An antibody at this site has to cover exposed hydrophobic side chains on helices while accommodating the acidic and basic residues around them. The target was an aryl-sulfate sulfotransferase from Alphaproteobacteria, and the binder an Fv.

Target: MAGNGLIKRSVNLFGHATSISLEPVFWRALKRAADEEGLPLNTLVARIDEARTTNLSSAIRVWLFERALGH

Starting Fv: VH: QVQLVESGPEMRKPGESLKISCKTSGYSSDFKFIAWVRQLPGKGLQWMGIISIVLAIARYHPSVQGHVTMSTDSSLTTAYLQWSSLKASDTGIYYCARLIKDRRGYTFLESWGQGTLVTVSS VL: DIQLTQSPDSLAVSLGERATINCKSSQSGYSSDDGKSYLAWYQHKSGQPPKLLFFWTSTRQSGVSDRFSGSGSGTDFTLTIDNLQAEDVALYYCQHRYYYLVNFGQGTKLEIK

Predicted complex (target, then binder):
């Protein structure tokens, strides 16, 4: 069942708190990516935020998709 | 253990719509990537694109961009390939396949469905 | 975008002999892992789905006979089949991956002479 499994977390970006909602699997994938890059999670999110052209949650999902394929 | 079962053969006329399916079982991964590959008569294998069943995000090879749509179901087990308007040149065999995961991510096509024959003729 | 050219387009080889299929890419495509290229080989027999033989140029997929070998580097790659058997009659494809864009070679038809 594709129910509402979103987890909302606040991340400090550029001096202000930003709320992000993602399914648990994507929070884990994002944490794993940060660990592999040797970056704090909020630093990775800030990089995605700086490069995005869509809302942040969508940008994170696309970023995870592309990274999983080796981009 | 991973199985990909595609929908059965289809016969259509040009201009008609069609949706074929690839049902996965035993596929446990964070992204459940499914690729679509076709073989047109007298041609080799042609990559069409890829969808993550979990993310519902698809990317298309330029040769089919705008002509086909990839989608998934809410149970996160089935990938679909569909046309809103078929052409005779779409006649061919359509395979789905899952990407093998390696240390850098998802790479090559390990498990394949049996293929769906699509025939488009007047 | 990386184009792959296989040679020959077809070949006929006697049972028990060696078949050699070449694949040339228009540019280097690689994983940073060990310098190996994201190049794969597939076997496609009539009436069956394609079967992965090798990935990362030379890594043999489980269940593939040791009569098969994959090699190469840079832009030049080779699939070799020793002691050719009747069941090896098939189309063979090389495949390169660059991100989500994947191209197959045009295929090589292998027949028994």
């Amino acid at each position: 069942m594709a129910g509402n499994g979103l987890i909302k977390r606040s991340v400090n970006l550029f001096g202000h708190a930003t709320s992000i909602s993602l399914e648990p699997v994507f929070w884990r994938a994002l944490k794993r990516a940060a660990d592999e890059e040797g970056l704090p999670l909020n630093t990775l999110v800030a990089r995605i935020d700086e490069a995005r052209t869509t809302n942040l949650s969508s940008a994170i999902r696309v970023w995870l998709f592309e990274r999983a394929l080796g981009h | 253990q991973v199985q990909l079962v595609e929908s059965g053969p289809e016969m259509r006329k040009p201009g008609e719509s069609l949706k074929i399916s690839c049902k996965t079982s035993g596929y446990s991964s964070d992204f459940k990537f499914i690729a679509w590959v076709r073989q047109l008569p007298g041609k080799g294998l042609q990559w069409m694109g890829i969808i993550s069943i979990v993310l519902a995000i698809a990317r298309y090879h330029p040769s089919v961009q705008g002509h086909v749509t990839m989608s998934t179901d809410s149970s996160l087990t089935t990938a679909y390939l569909q046309w809103s308007s078929l052409k005779a040149s779409d006649t061919g065999i359509y395979y789905c396949a899952r990407l093998i995961k390696d240390r850098r991510g998802y790479t090559f096509l390990e498990s394949w469905g049996q293929g769906t024959l699509v025939t488009v003729s007047s | 975008d990386i184009q792959l050219t296989q040679s020959p387009d077809s070949l006929a080889v006697s049972l028990g002999e060696r078949a050699t299929i070449n694949c040339k890419s228009s540019q280097s495509g690689y994983s940073s892992d060990d310098g190996k290229s994201y190049l794969a080989w597939y076997q496609h027999k009539s009436g069956q789905p394609p079967k992965l033989l090798f990935f990362w140029t030379s890594t043999r997929q489980s269940g593939v006979s040791d009569r098969f070998s994959g090699s190469g580097s840079g832009t030049d790659f080779t699939l070799t089949i020793d002691n050719l058997q009747a069941e090896d009659v098939a189309l063979y494809y090389c495949q390169h991956r660059y991100y989500y864009l994947v191209n197959f070679g045009q295929g090589t038809k292998l027949e028994i002479k």

All structures and effects here were computed, with each outcome decided by scoring a predicted interface rather than by experiment. Numbering is sequential along each chain. Binder residues are marked VH or VL, and unmarked residues belong to the target.

Initially, VH Phe31, VH Phe33 and CDR-H2 covered a hydrophobic patch including Phe26, Leu64, Phe65, Ala68 and Leu69. Each variant was compared with the parent sequence, the best design up to that point.

## Variant 1

VH p.Arg104Leu with VL p.Arg97Met was predicted to weaken binding greatly. VL Arg97 had hydrogen-bonded to the Leu69 backbone, whereas VH Arg104 had no steady contact. Methionine cannot donate that bond, a plausible cause, although the variant could not be reliably placed.

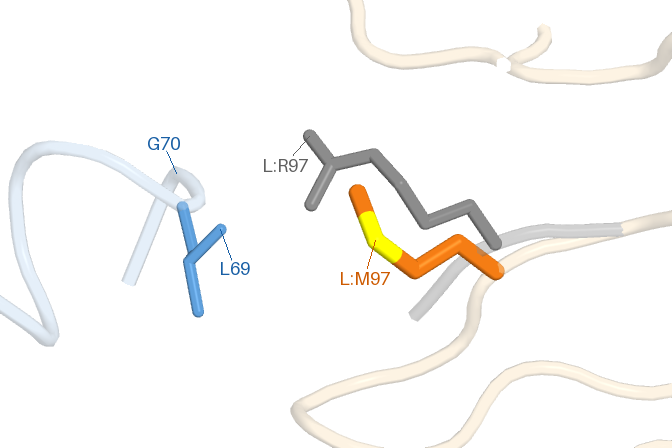
VL p.Arg97Met overlaid on the parent pose near Leu69 and Gly70, with the old side chain gray, the new orange and the target blue. These views use one predicted model apiece and draw its polar contacts as dashes; a bond that most other predictions lack is treated as absent in the text.

## Variant 2

VH p.Phe31Leu and VH p.Glu110Asp left computed binding about level and were not kept. The smaller VH Leu31 only grazed Leu64 and Ala68, where the ring had packed, and VH 110 had no steady contact either way. New CDR-H2 packing may have offset the losses, which included the salt bridge from VH Arg59 to Glu66.

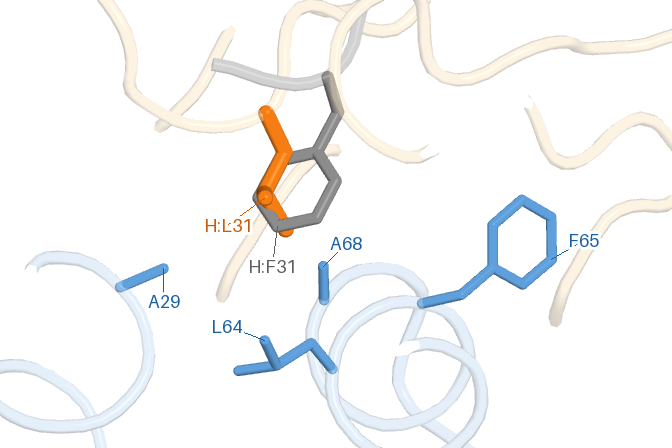
VH p.Phe31Leu beside Ala29, Leu64, Phe65 and Ala68.

## Variant 3

With VH p.Tyr106Ser and VL p.Tyr99Asn, computed binding went down. VH Tyr106 had met Ala68 through packing and a backbone hydrogen bond. VL Tyr99 had hydrogen-bonded to Glu66 and rested against it, Leu69 and His71. The new pose was uncertain, but small polar residues probably could not replace the rings.

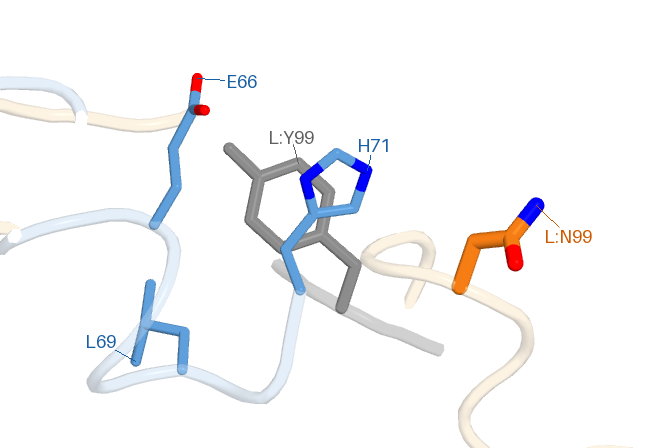
VL p.Tyr99Asn overlaid on the parent pose near Glu66, Leu69 and His71.

## Variant 4

Predicted binding was much weaker after VH p.Asp30Ser and VL p.Tyr99Asp. The first removed the charge paired with Arg32, and the second may have brought a repelling carboxylate beside Glu66. No dependable pose emerged.

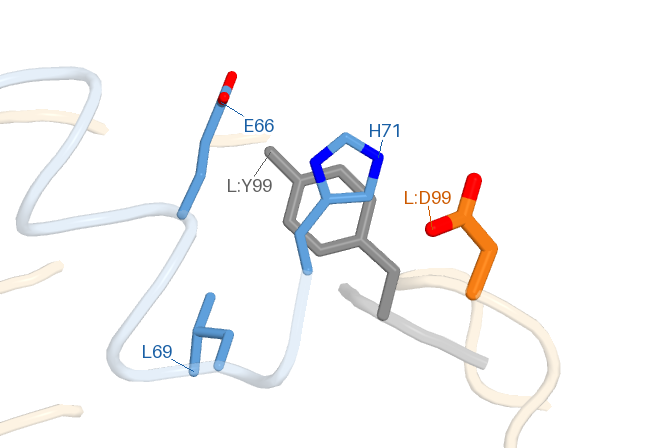
VL p.Tyr99Asp overlaid on the parent pose near Glu66, Leu69 and His71.

## Variant 5

VH p.Gly105Tyr with VL p.Tyr99Phe was predicted to strengthen binding, and both entered the parent sequence. Where glycine had only brushed Ala68, VH Tyr105 lay against Arg67 and Gly70. VL Phe99 gave up the Glu66 hydrogen bond but kept its packing. The added aromatic surface may have outweighed both that loss and the new proximity of VH Arg104 to the like-charged Arg67.

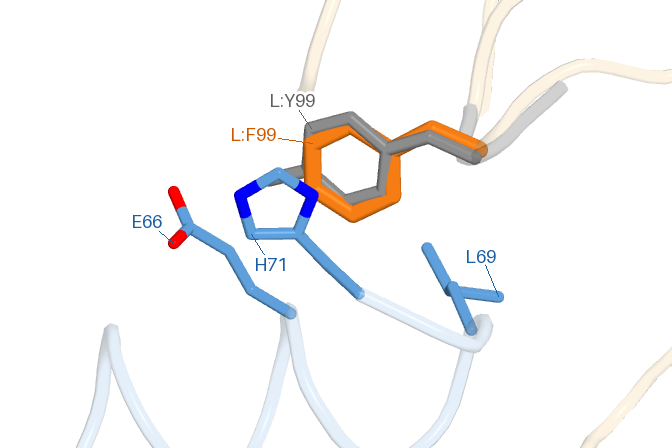
VL p.Tyr99Phe beside Glu66, Leu69 and His71.

## Variant 6

The combination of VH p.Phe33Leu, VH p.Ile57Leu and VL p.Phe99Tyr was far inferior by the score. Both leucines kept their predecessors' partners, including Phe65, and the Glu66 hydrogen bond returned. VH Tyr105 lost Arg67, and VH Leu55 traded packing against Arg61 for a backbone hydrogen bond. These modest shifts do not explain so large a drop.

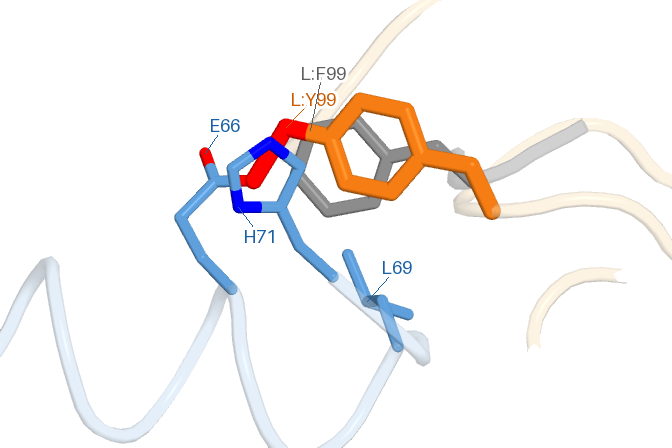
VL p.Phe99Tyr beside Glu66, Leu69 and His71.

## Variant 7

VH p.Ile57Asp, VH p.Tyr105Leu and VL p.Phe99Gln sent computed binding sharply down. VH Ile57 had touched Arg61, Val62 and Phe65, a largely nonpolar setting where burying aspartate would probably be costly. Two contacting rings were also removed, and the binding geometry was unresolved.

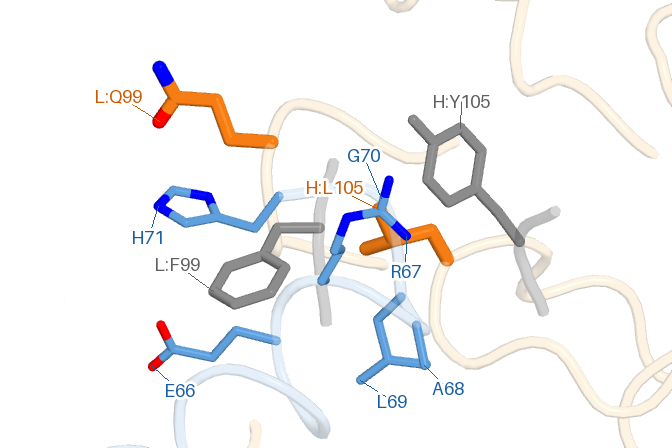
VH p.Tyr105Leu and VL p.Phe99Gln overlaid on the parent pose along Glu66 to His71.

## Variant 8

VH p.Leu55Arg plus VL p.Phe99Trp made predicted binding far weaker. VH Leu55 had sat among Phe26, Arg61 and Phe65, where arginine might bury its charge beside another cation. Tryptophan may have been too bulky against Leu69 and His71. No trustworthy pose was available to check either idea.

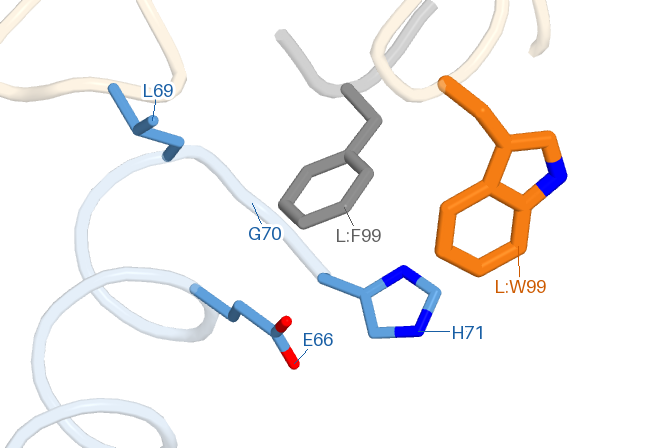
VL p.Phe99Trp overlaid on the parent pose near Glu66, Leu69 and His71.

## Variant 9

The pairing of VH p.Phe31Leu and VH p.Arg104Tyr was inferior by the score. VH Tyr104 removed a like charge near Arg67 and leaned on Glu36, but VH Leu31 again only skimmed Leu64 and Ala68, and VH Leu55 lost Arg61. Thinner packing may have dominated.

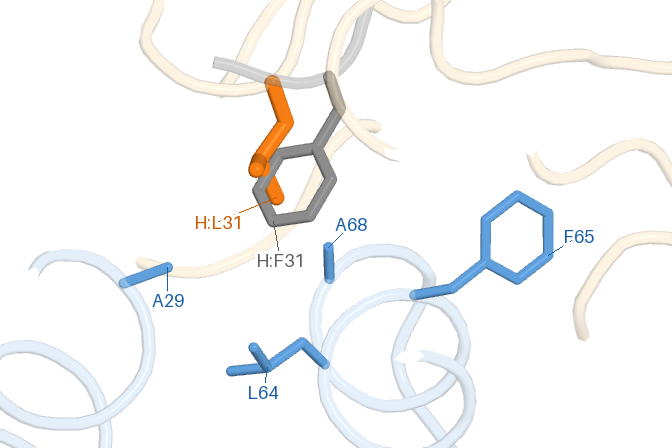
VH p.Phe31Leu beside Ala29, Leu64, Phe65 and Ala68.

## Variant 10

With VH p.Leu55Phe and VH p.Arg104Lys, computed binding went up, giving a new parent sequence. VH Phe55 kept Phe26 and Phe65 and exchanged Arg61 for Ala29 and Leu64. VH Lys104 remained near Arg67 but formed a salt bridge with Glu37, while VH Lys101 gained one with Glu36. Broader hydrophobic coverage, charge pairing or both could account for the gain.

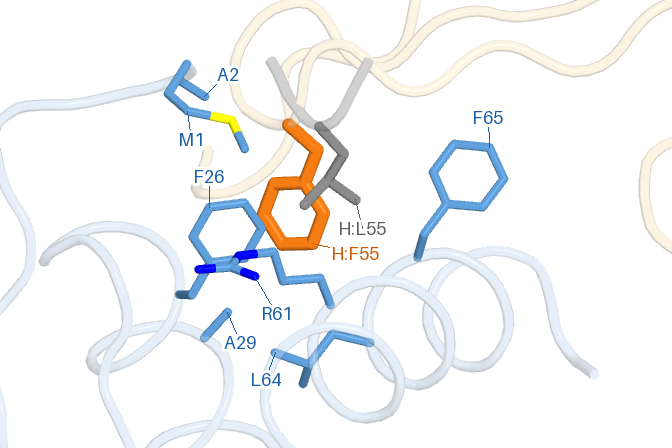
VH p.Leu55Phe among Phe26, Ala29, Arg61, Leu64 and Phe65.

## Variant 11

Together, VH p.Phe55Lys, VH p.Tyr106Lys and VL p.Arg97Leu were predicted to weaken binding severely. Charges replaced the rings facing Phe26, Phe65 and Ala68, and the side chain donating to the Leu69 backbone was gone. Any of these could have contributed, and the modelled complex was unreliable.

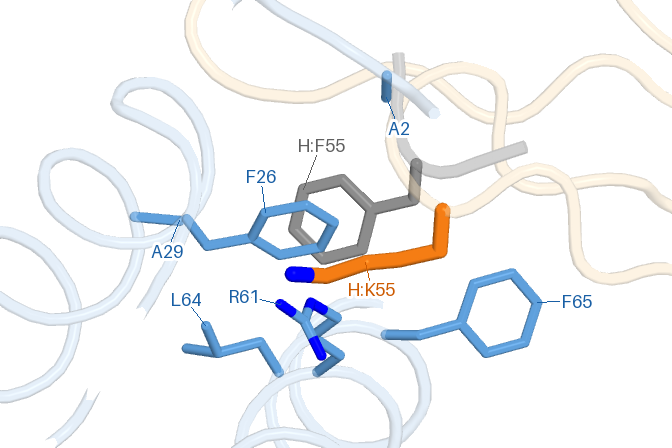
VH p.Phe55Lys overlaid on the parent pose near Phe26, Leu64 and Phe65.

## Variant 12

VH p.Ile57Leu, VL p.Ser37Asp and VL p.Arg97Lys made predicted binding stronger, and all three were carried forward. VH Leu57 kept Phe65 and shifted from Arg61 to Val62. VL Lys97 stopped packing against Leu69 but preserved the hydrogen bond, and VL 37 still had no steady contact. Elsewhere, VH Asp30 gained a salt bridge with Arg28, so the benefit may have been partly indirect.

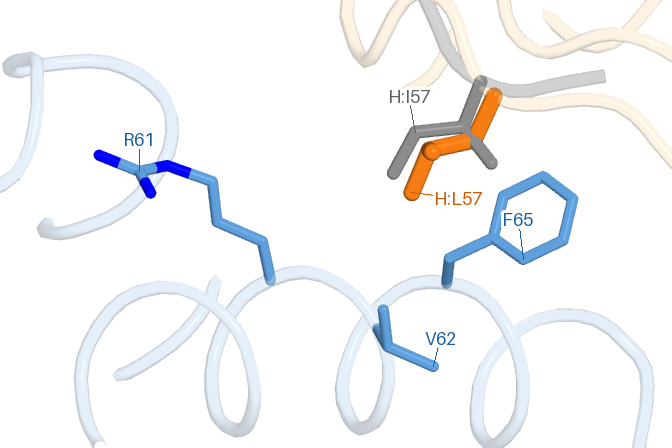
VH p.Ile57Leu beside Arg61, Val62 and Phe65.

## Variant 13

After VH p.Arg59His and VH p.Lys101Gln, computed binding went down steeply. The original residues had formed salt bridges with Glu66 and Glu36, respectively. Glutamine and a mostly neutral histidine would presumably sustain neither, though their placement was uncertain.

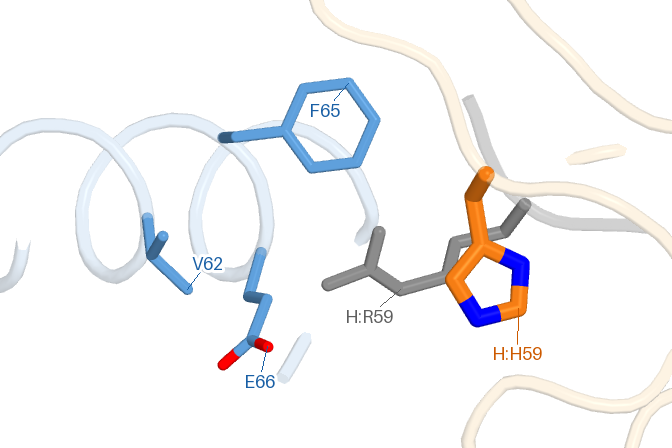
VH p.Arg59His beside Val62, Phe65 and Glu66.

## Variant 14

The variant carrying VH p.Ser52Asn, VL p.Asp33Leu and VL p.Tyr100Leu was greatly inferior by the score. VH Ser52 had sat against Phe65, perhaps leaving no room for asparagine. VL Asp33 had no steady contact and VL Tyr100 had scarcely reached Leu69. Without a credible pose, the cause remained unclear.

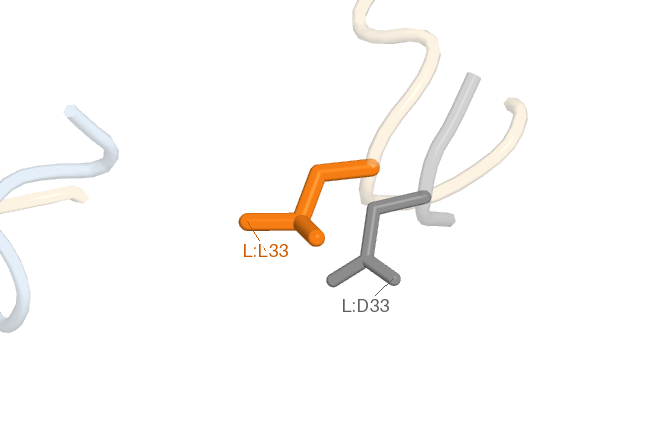
VL p.Asp33Leu overlaid on the parent pose, with no target residue close enough to draw.

## Variant 15

VH p.Lys101Asp, VL p.Phe99Val and VL p.Tyr100Ala left predicted binding much weaker. The charge reversal probably turned attraction to Glu36 into repulsion, and the smaller VL side chains offered less surface to Leu69. The prediction did not settle on a clear arrangement.

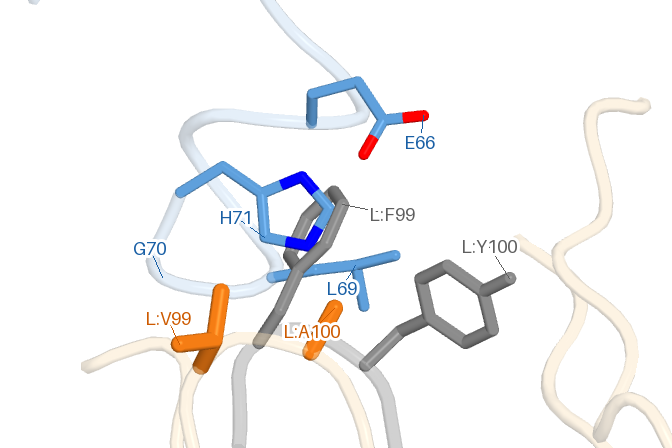
VL p.Phe99Val and VL p.Tyr100Ala near Glu66, Leu69, Gly70 and His71.

## The resulting design

Variant 12 was the best overall, with predicted binding far stronger than at the start. It carried p.Leu55Phe, p.Ile57Leu, p.Arg104Lys and p.Gly105Tyr in VH, and p.Ser37Asp, p.Arg97Lys and p.Tyr99Phe in VL.

Final Fv: VH: QVQLVESGPEMRKPGESLKISCKTSGYSSDFKFIAWVRQLPGKGLQWMGIISIVFALARYHPSVQGHVTMSTDSSLTTAYLQWSSLKASDTGIYYCARLIKDRKYYTFLESWGQGTLVTVSS VL: DIQLTQSPDSLAVSLGERATINCKSSQSGYSSDDGKDYLAWYQHKSGQPPKLLFFWTSTRQSGVSDRFSGSGSGTDFTLTIDNLQAEDVALYYCQHKYFYLVNFGQGTKLEIK

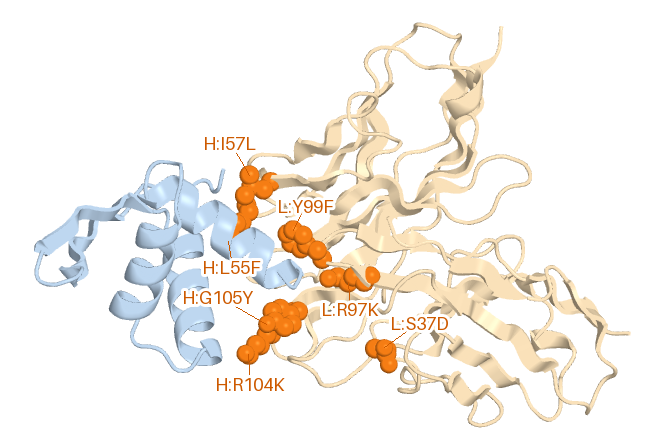
The final complex, with the target pale blue, the binder pale orange and the substituted side chains as orange spheres.

Because substitutions always came in groups, preferences at single positions are inferences. The predictions favored covering the patch around Phe65 with phenylalanines at VH 31, VH 33 and VH 55, an aliphatic residue at VH 57 and a small one at VH 52. Along Glu66 to His71, they favored rings at VH 105, VH 106 and VL 99, plus a basic hydrogen-bond donor at VL 97 for the Leu69 backbone.

At the rim, they favored an acid at VH 30 facing Arg28 and Arg32, and bases at VH 59, VH 101 and VH 104 facing Glu66, Glu36 and Glu37, respectively. They disfavored variants that put charge at VH 55 or VH 57, removed the rim charges, or placed a small, polar or oversized side chain at VL 99.